A minibinder on a helical surface of HisIE

The binder covered a largely helical surface of the histidine biosynthesis bifunctional protein HisIE from Chloroflexota, where hydrophobic patches lay among charged side chains and a short loop. All structures and changes in binding were computed, and none was confirmed by measurement.

Target sequence: MTKNSIKFDEKGLVPAIIQDVNTKQVLMLGYVSEESINKTFETGQVWFYSRSKNRLWLKGEVSQNFLNLKAVHVDCDQDTLLISVEPDGPACHNGTKTCFEIHPLSDDFQQNNSKLAGNDNTRQILEQLVCLISERKIQKPKNSYVSSLFELGVDRISQKVIEEAGEVAIAAINRDKDNVIAEASDLIFHLMVLLVESGVDLEDIWTELSRRKK

Starting binder sequence: MSEKEEKANKRFRELLQQQHDLREAFQKRTGENSSEWMPEDYVIPEPEILERYNREFMAILAQIMKVFQ

Computed backbone of the complex, before any changes:
Amino acid sequence: MTKNSIKFDEKGLVPAIIQDVNTKQVLMLGYVSEESINKTFETGQVWFYSRSKNRLWLKGEVSQNFLNLKAVHVDCDQDTLLISVEPDGPACHNGTKTCFEIHPLSDDFQQNNSKLAGNDNTRQILEQLVCLISERKIQKPKNSYVSSLFELGVDRISQKVIEEAGEVAIAAINRDKDNVIAEASDLIFHLMVLLVESGVDLEDIWTELSRRKK
Amino acid sequence: MSEKEEKANKRFRELLQQQHDLREAFQKRTGENSSEWMPEDYVIPEPEILERYNREFMAILAQIMKVFQ
Repeated sequence: MTKNSIKFDEKGLVPAIIQDVNTKQVLMLGYVSEESINKTFETGQVWFYSRSKNRLWLKGEVSQNFLNLKAVHVDCDQDTLLISVEPDGPACHNGTKTCFEIHPLSDDFQQNNSKLAGNDNTRQILEQLVCLISERKIQKPKNSYVSSLFELGVDRISQKVIEEAGEVAIAAINRDKDNVIAEASDLIFHLMVLLVESGVDLEDIWTELSRRKK
Repeated sequence: MSEKEEKANKRFRELLQQQHDLREAFQKRTGENSSEWMPEDYVIPEPEILERYNREFMAILAQIMKVFQ
């Protein structure tokens, strides 16, 4: 692999943002040299350069919580890396998933803003819906529609999926774009309920779609 | 499009409309709103009403599955 597109600083280093490939969470920032990048590609696990200790180090060499390499991108100025990884466990030596979870400086800055998440794409809305649906299956709150679907079982849930698919088809045949949006949203929601009932993870769906795209 | 395909498409649309009408009647009777996913006051329909709805729905579905055979 060529690395001629990376502009190292005057100490031979470049900052690297480490991101979970699945959740898109930023896990940590570290510095890399040309040598540490070469070791990262060679081993498939992320190597950093320690500015305080003046040596290479393998992330996870003590904790065994390695960062398994999936992709490397350089930013538009070529002086910062984005390294996409699958972590073996908590990325922070404090035991948290990320190094940014402990001391929020912005919580009081604008309290009417939503949570800081930094996540904003449609993939996250589906994952958020599955989380909410799963909570209703476990918590079983009274007077809950979702909980009643799980109580009634897979036959009822499957019928709801077919119902909403029929409504999408009718709306499309009638060229009713607003109703297509509404009914497609209901179809997607009830499909998520069915996936939860069936024990199917969204990641398995994304993997299969990616395979078939080719 | 052949006359056979046009007839099948017409029958398909007719069956979808029957399914829609059945769902509308059920929702009117029970107060169920499929677009309200997280209500605070949902009540499961009476078993007899739900069982009749499911039976009629499955009968329409069986006809839909045969339209293009």

The 69-residue binder met this surface with two helices and the loop between them. Every residue numbered above 100 here belongs to the target, and the rest to the binder. Each trial edited the working design, the best found so far.

Trial 1 combined p.Leu16Lys and p.Tyr53Asp. Leu16 had rested on the target's Ile170, and Tyr53 had hydrogen-bonded to Glu163. Incorporating these edits was predicted to reduce affinity greatly. No reliable pose emerged, but a charge beside isoleucine and an acid beside glutamate were both plausible liabilities.

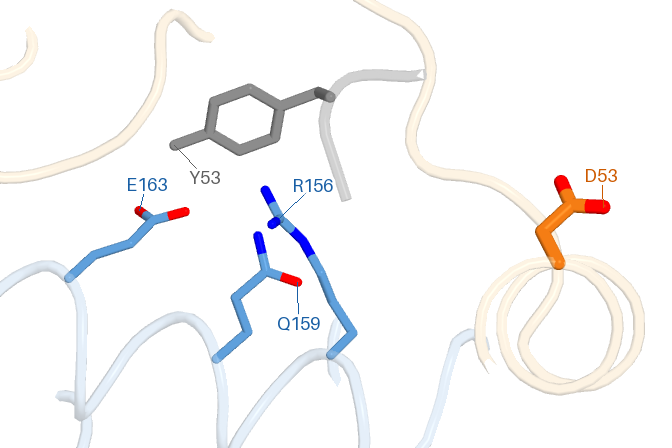
The p.Tyr53Asp edit, laid onto the earlier pose, with the old side chain gray, the new orange, and target Arg156, Gln159 and Glu163 blue. Throughout, dashed lines are the polar contacts of just the one model drawn; the discussion ignores those that don't recur across predictions.

Trial 2 made p.Ser34Ile, p.Leu50Ile and p.Phe57Met. Ser34 had hydrogen-bonded to Lys160, Leu50 had touched Leu152 and Arg156, and Phe57 had covered Gln159, Ile162 and Glu163. The variant's computed affinity was far lower than the working design's. It could not be placed with confidence, leaving the cause unresolved.

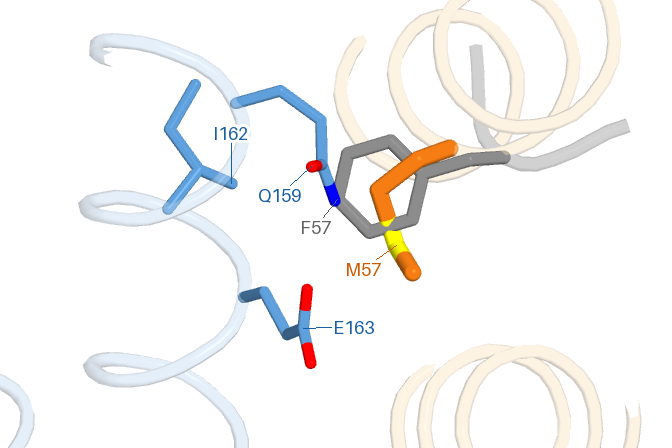
The p.Phe57Met edit beside target Gln159, Ile162 and Glu163.

Trial 3 paired p.Pro39Ala with p.Tyr42Phe in the loop. Pro39 had touched Tyr145, while Tyr42 had lain against Ser144, Tyr145 and Ser148. Seemingly, the variant's modelled affinity was higher, and both edits were kept. Ala39 formed a backbone hydrogen bond with Tyr145, perhaps because alanine has the amide hydrogen that proline lacks. Phe42 left Ser144 but preserved a backbone bond to Asn143, and Glu40 gained a salt bridge to Arg136.

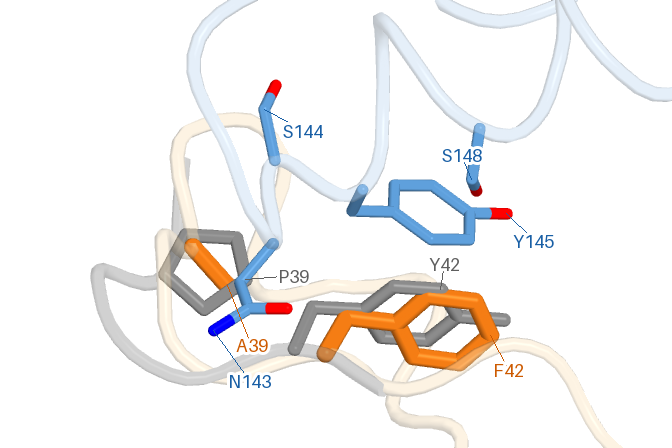
The p.Tyr42Phe and p.Pro39Ala edits near target Asn143, Tyr145 and Ser148.

Trial 4 introduced p.Glu32Tyr and p.Met38Trp. Glu32 had formed salt bridges with Arg156 and Lys160, and Met38 had touched Arg136 and Phe189. Put simply, the edited binder was predicted to stick less tightly. Trp38 additionally reached Leu132 and Val146, but Tyr32 traded the bridges for a hydrogen bond to Arg156, a loss that may have outweighed the extra packing.

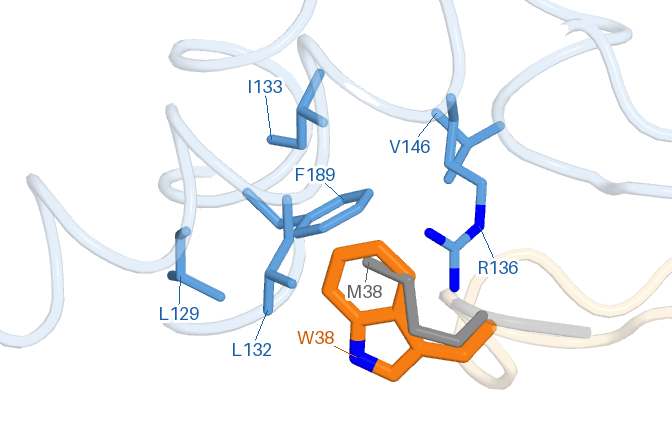
The p.Met38Trp edit among target Leu132, Arg136, Val146 and Phe189.

Trial 5 made p.Ile44Met and p.Asn54Ser. Ile44 had contacted Ser148, Glu151 and Leu152, and Asn54 had leaned on Gln159. With these edits, computed binding came out stronger, and both were carried forward. Met44 lay against Ser148 and Leu152, while Ser54 hydrogen-bonded to Gln159. Flexible methionine and compact serine may have fitted the surface more easily.

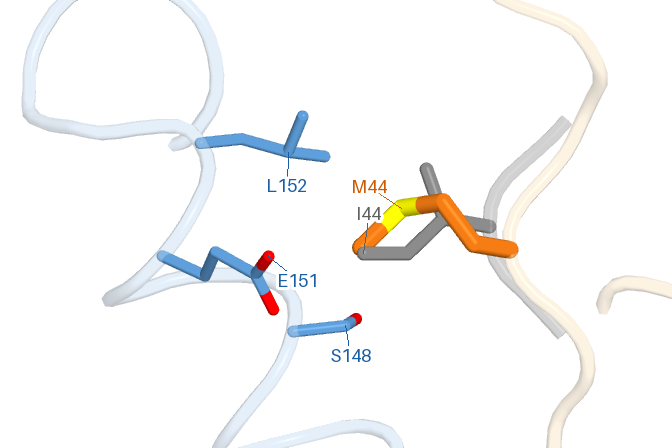
The p.Ile44Met edit beside target Ser148, Glu151 and Leu152.

Trial 6 combined the reversals p.Met44Ile and p.Ser54Asn with p.Ala62Lys. Met44 and Ser54 had held the contacts just described, and Ala62 had no steady partner. Incorporating the edits was expected to reduce affinity sharply. Ile44 touched Glu151 instead of Leu152, Asn54 still bonded to Gln159, and Lys62 stayed free. Poorer hydrophobic packing was one possible cause.

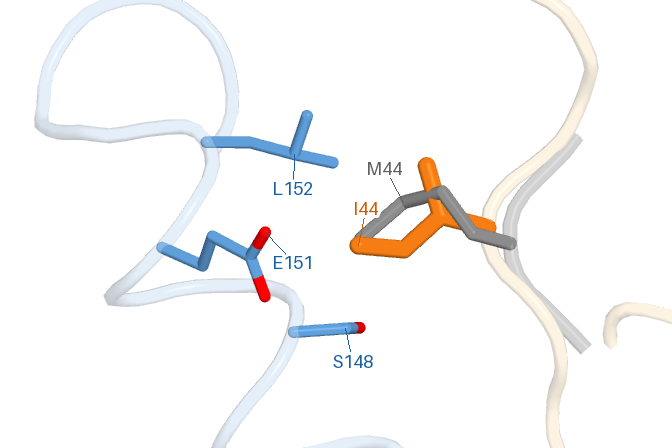
The p.Met44Ile edit beside target Ser148, Glu151 and Leu152.

Trial 7 introduced p.Glu5Leu, p.Phe42Tyr and p.Phe57Tyr. Glu5 had lacked lasting contacts, Phe42 had covered Ser144, Tyr145 and Ser148, and Phe57 had met Gln159, Ile162 and Glu163. Predicted affinity was similar to that of the working design, which stayed unchanged. Tyr42 retained the same partners, and Tyr57 lost Ile162 while Met58 reached Gln159, possibly an even trade.

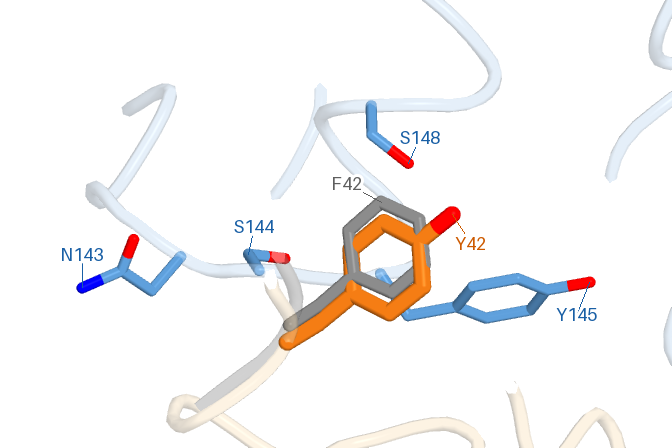
The p.Phe42Tyr edit near target Asn143, Ser144, Tyr145 and Ser148.

Trial 8 made p.Glu40Ile, p.Phe42Leu and p.Phe57Gln. Glu40 had paired with Arg136, and the phenylalanines had covered the patches around Tyr145 and Ile162. The variant's modelled affinity appeared far lower. Its pose was uncertain, though removing a salt bridge and both aromatic rings probably stripped away too much support.

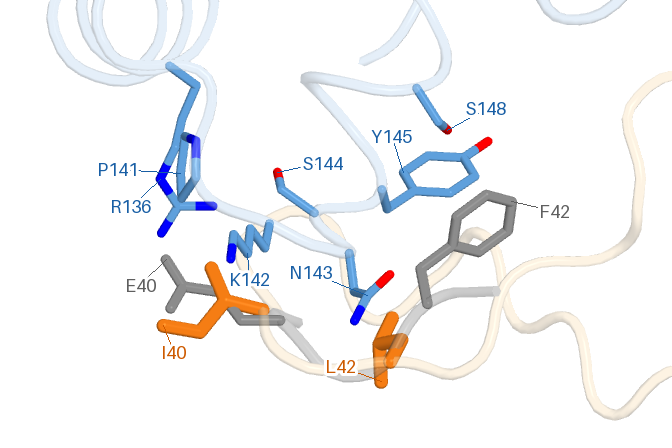
The p.Phe42Leu and p.Glu40Ile edits near target Arg136, Asn143 and Tyr145.

Trial 9 combined p.Glu24Ala, p.Phe57Tyr and p.Leu61Gln. Glu24 had no stable partner, while Phe57 and Leu61 had shared Ile162. In short, the binder was predicted to stick more tightly, and all three edits were kept. Gln61 still touched Ile162, Tyr57 lay on Gln159 and Glu163, Met58 reached Gln159, and Ser34 bonded to Glu164. Tyr57 had also appeared in the neutral trial 7, so the credit remained uncertain.

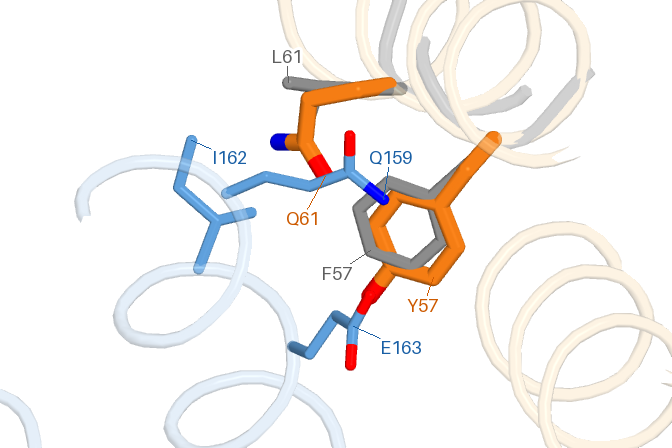
The p.Phe57Tyr and p.Leu61Gln edits beside target Gln159, Ile162 and Glu163.

Trial 10 paired p.Gln27Asn with p.Phe42Asp. Gln27 had grazed Lys160, and Phe42 had rested on Tyr145 and Ser148. With these edits, predicted binding came out weaker. Asn27 made no lasting contact, and Asp42 kept Tyr145 and its backbone bond but lost Ser148. A small acid was probably a poor substitute for a broad ring.

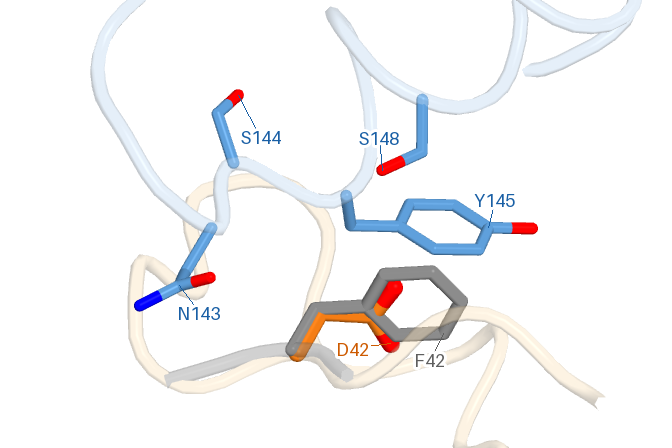
The p.Phe42Asp edit near target Asn143, Tyr145 and Ser148.

Trial 11 made p.Glu6Leu and p.His20Arg in the first helix. Glu6 had no regular contact, whereas His20 had hydrogen-bonded to Glu167 and nestled against it and Ile170. Incorporating the pair was predicted to reduce affinity. Arg20 kept Ile170 and formed a salt bridge with Glu167 but no longer packed against it, suggesting that fit mattered more than charge.

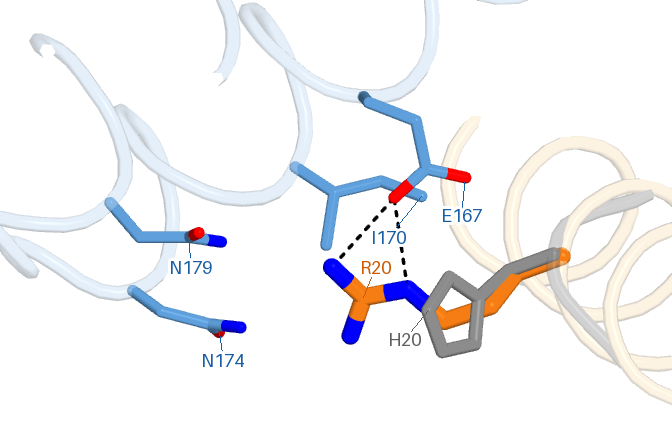
The p.His20Arg edit beside target Glu167 and Ile170.

Trial 12 introduced p.Glu36Ala and p.Met38Phe. Glu36 had brushed Tyr145, and Met38 had touched Leu132, Arg136 and Phe189. Computed affinity was higher, and this variant became the working design. Ala36 had no steady partner, but Phe38 added Leu129, Ile133 and Val146. Filling this hydrophobic patch probably outweighed the polar bonds lost at Ser34, Ala39 and Glu40.

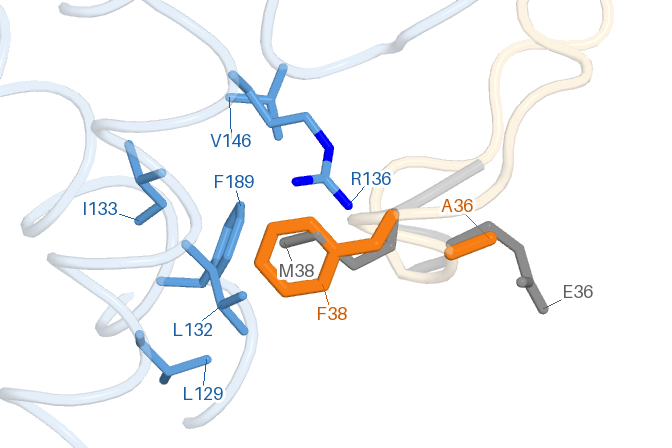
The p.Met38Phe and p.Glu36Ala edits with target Leu129, Ile133, Val146 and Phe189.

Trial 13 combined p.Phe42Tyr, p.Met44Arg and p.Gln61Leu. Phe42 had covered the Tyr145 patch, Met44 had touched Ser148 and Leu152, and Gln61 had met Ile162. Seemingly, modelled affinity was much lower. Tyr42 and Leu61 kept the old partners, while Arg44 hydrogen-bonded to Ser148 and paired with Glu151. Elsewhere, Arg23 lost its bridge to Glu163. That loss, or the cost of partly burying a charge, may have contributed.

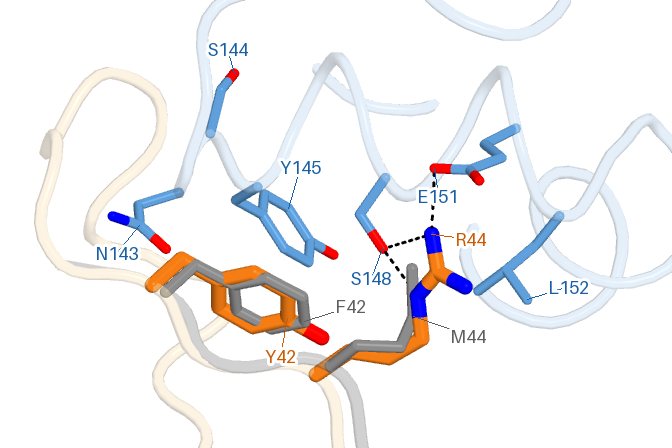
The p.Phe42Tyr and p.Met44Arg edits near target Tyr145, Ser148, Glu151 and Leu152.

Trial 14 paired p.Phe42Gly with p.Met58Ile. Phe42 had lain across Ser144, Tyr145 and Ser148, and Met58 against Gln159. Put simply, the binder was expected to stick far less tightly. Gly42 retained only the backbone bond to Asn143, and Ile58 lost contact. Missing packing and a looser loop were likely reasons.

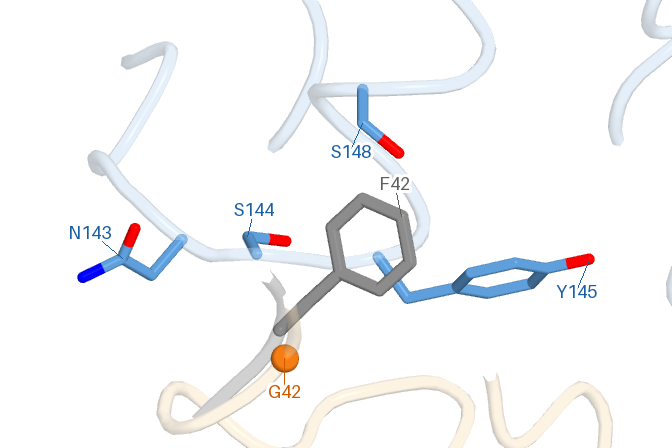
The p.Phe42Gly edit near target Asn143, Ser144, Tyr145 and Ser148.

Trial 15 made p.Leu16Pro, p.Glu32Lys and p.Trp37Phe. Leu16 had touched Ile170, and Glu32 had bridged Arg156 and Lys160. Trp37 had contacted Leu129, Ser185 and Phe189 and hydrogen-bonded to Asp186. With these edits, computed binding came out far weaker. Lys32 lost contact, plausibly through repulsion, and Phe37 touched Asp186 and Phe189 without the hydrogen bond. Pro16 still met Ile170 but may have strained its helix.

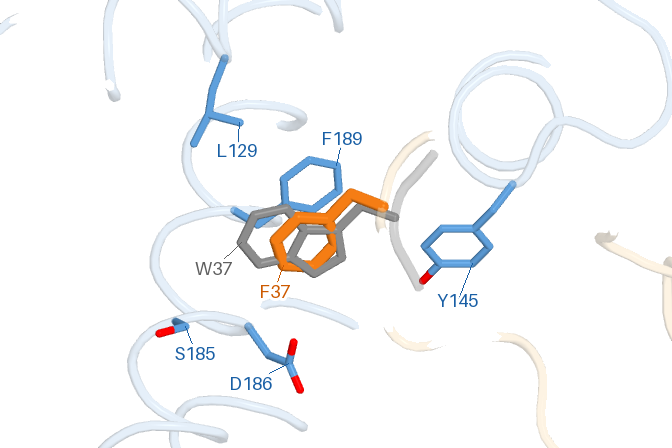
The p.Trp37Phe edit among target Leu129, Ser185, Asp186 and Phe189.

Trial 16 introduced p.Leu50Gln, p.Tyr53Phe and p.Ser54Arg in the second helix. Leu50 had rested on Leu152 and Arg156, while Tyr53 and Ser54 had hydrogen-bonded to Glu163 and Gln159, respectively. Incorporating these edits was predicted to reduce affinity greatly. Gln50 only skimmed its partners, and Phe53 and Arg54 touched theirs without hydrogen bonds, losses that probably added up.

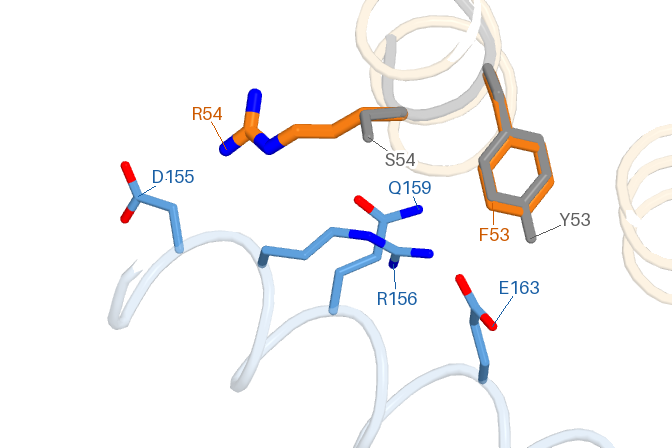
The p.Tyr53Phe and p.Ser54Arg edits beside target Arg156, Gln159 and Glu163.

The best design overall came from trial 12 and also carried the edits of trials 3, 5 and 9. Its interface was confidently modelled, and its predicted binding was far stronger than the starting design's.

Final binder sequence: MSEKEEKANKRFRELLQQQHDLRAAFQKRTGENSSAWFAEDFVMPEPEILERYSREYMAIQAQIMKVFQ

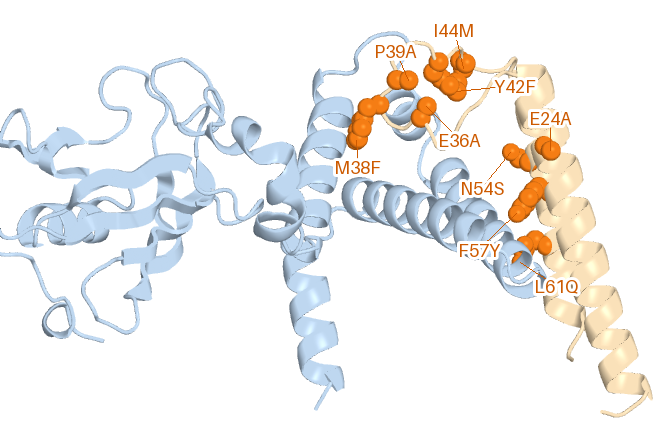
The final complex, with the target pale blue, the binder pale orange, and side chains that differ from the start as orange spheres.

The predictions favored an aromatic binder loop: Trp37 bonding to the target's Asp186, Phe38 filling the patch around Leu132 and Phe189, and a ring at position 42 over Tyr145 and Ser148. They also favored hydrophobic Met44 and Leu50 against Leu152, and Leu16 against Ile170. The preferred polar partners were an acid at position 32 for Arg156 and Lys160, His20 for Glu167, Tyr53 for Glu163, and Ser54 for Gln159. Because edits always came in groups, these preferences remained inferences. The predictions argued against losing the ring at 42 or the acid at 32, placing charges at 16 or 44, and trading close packing for a new salt bridge.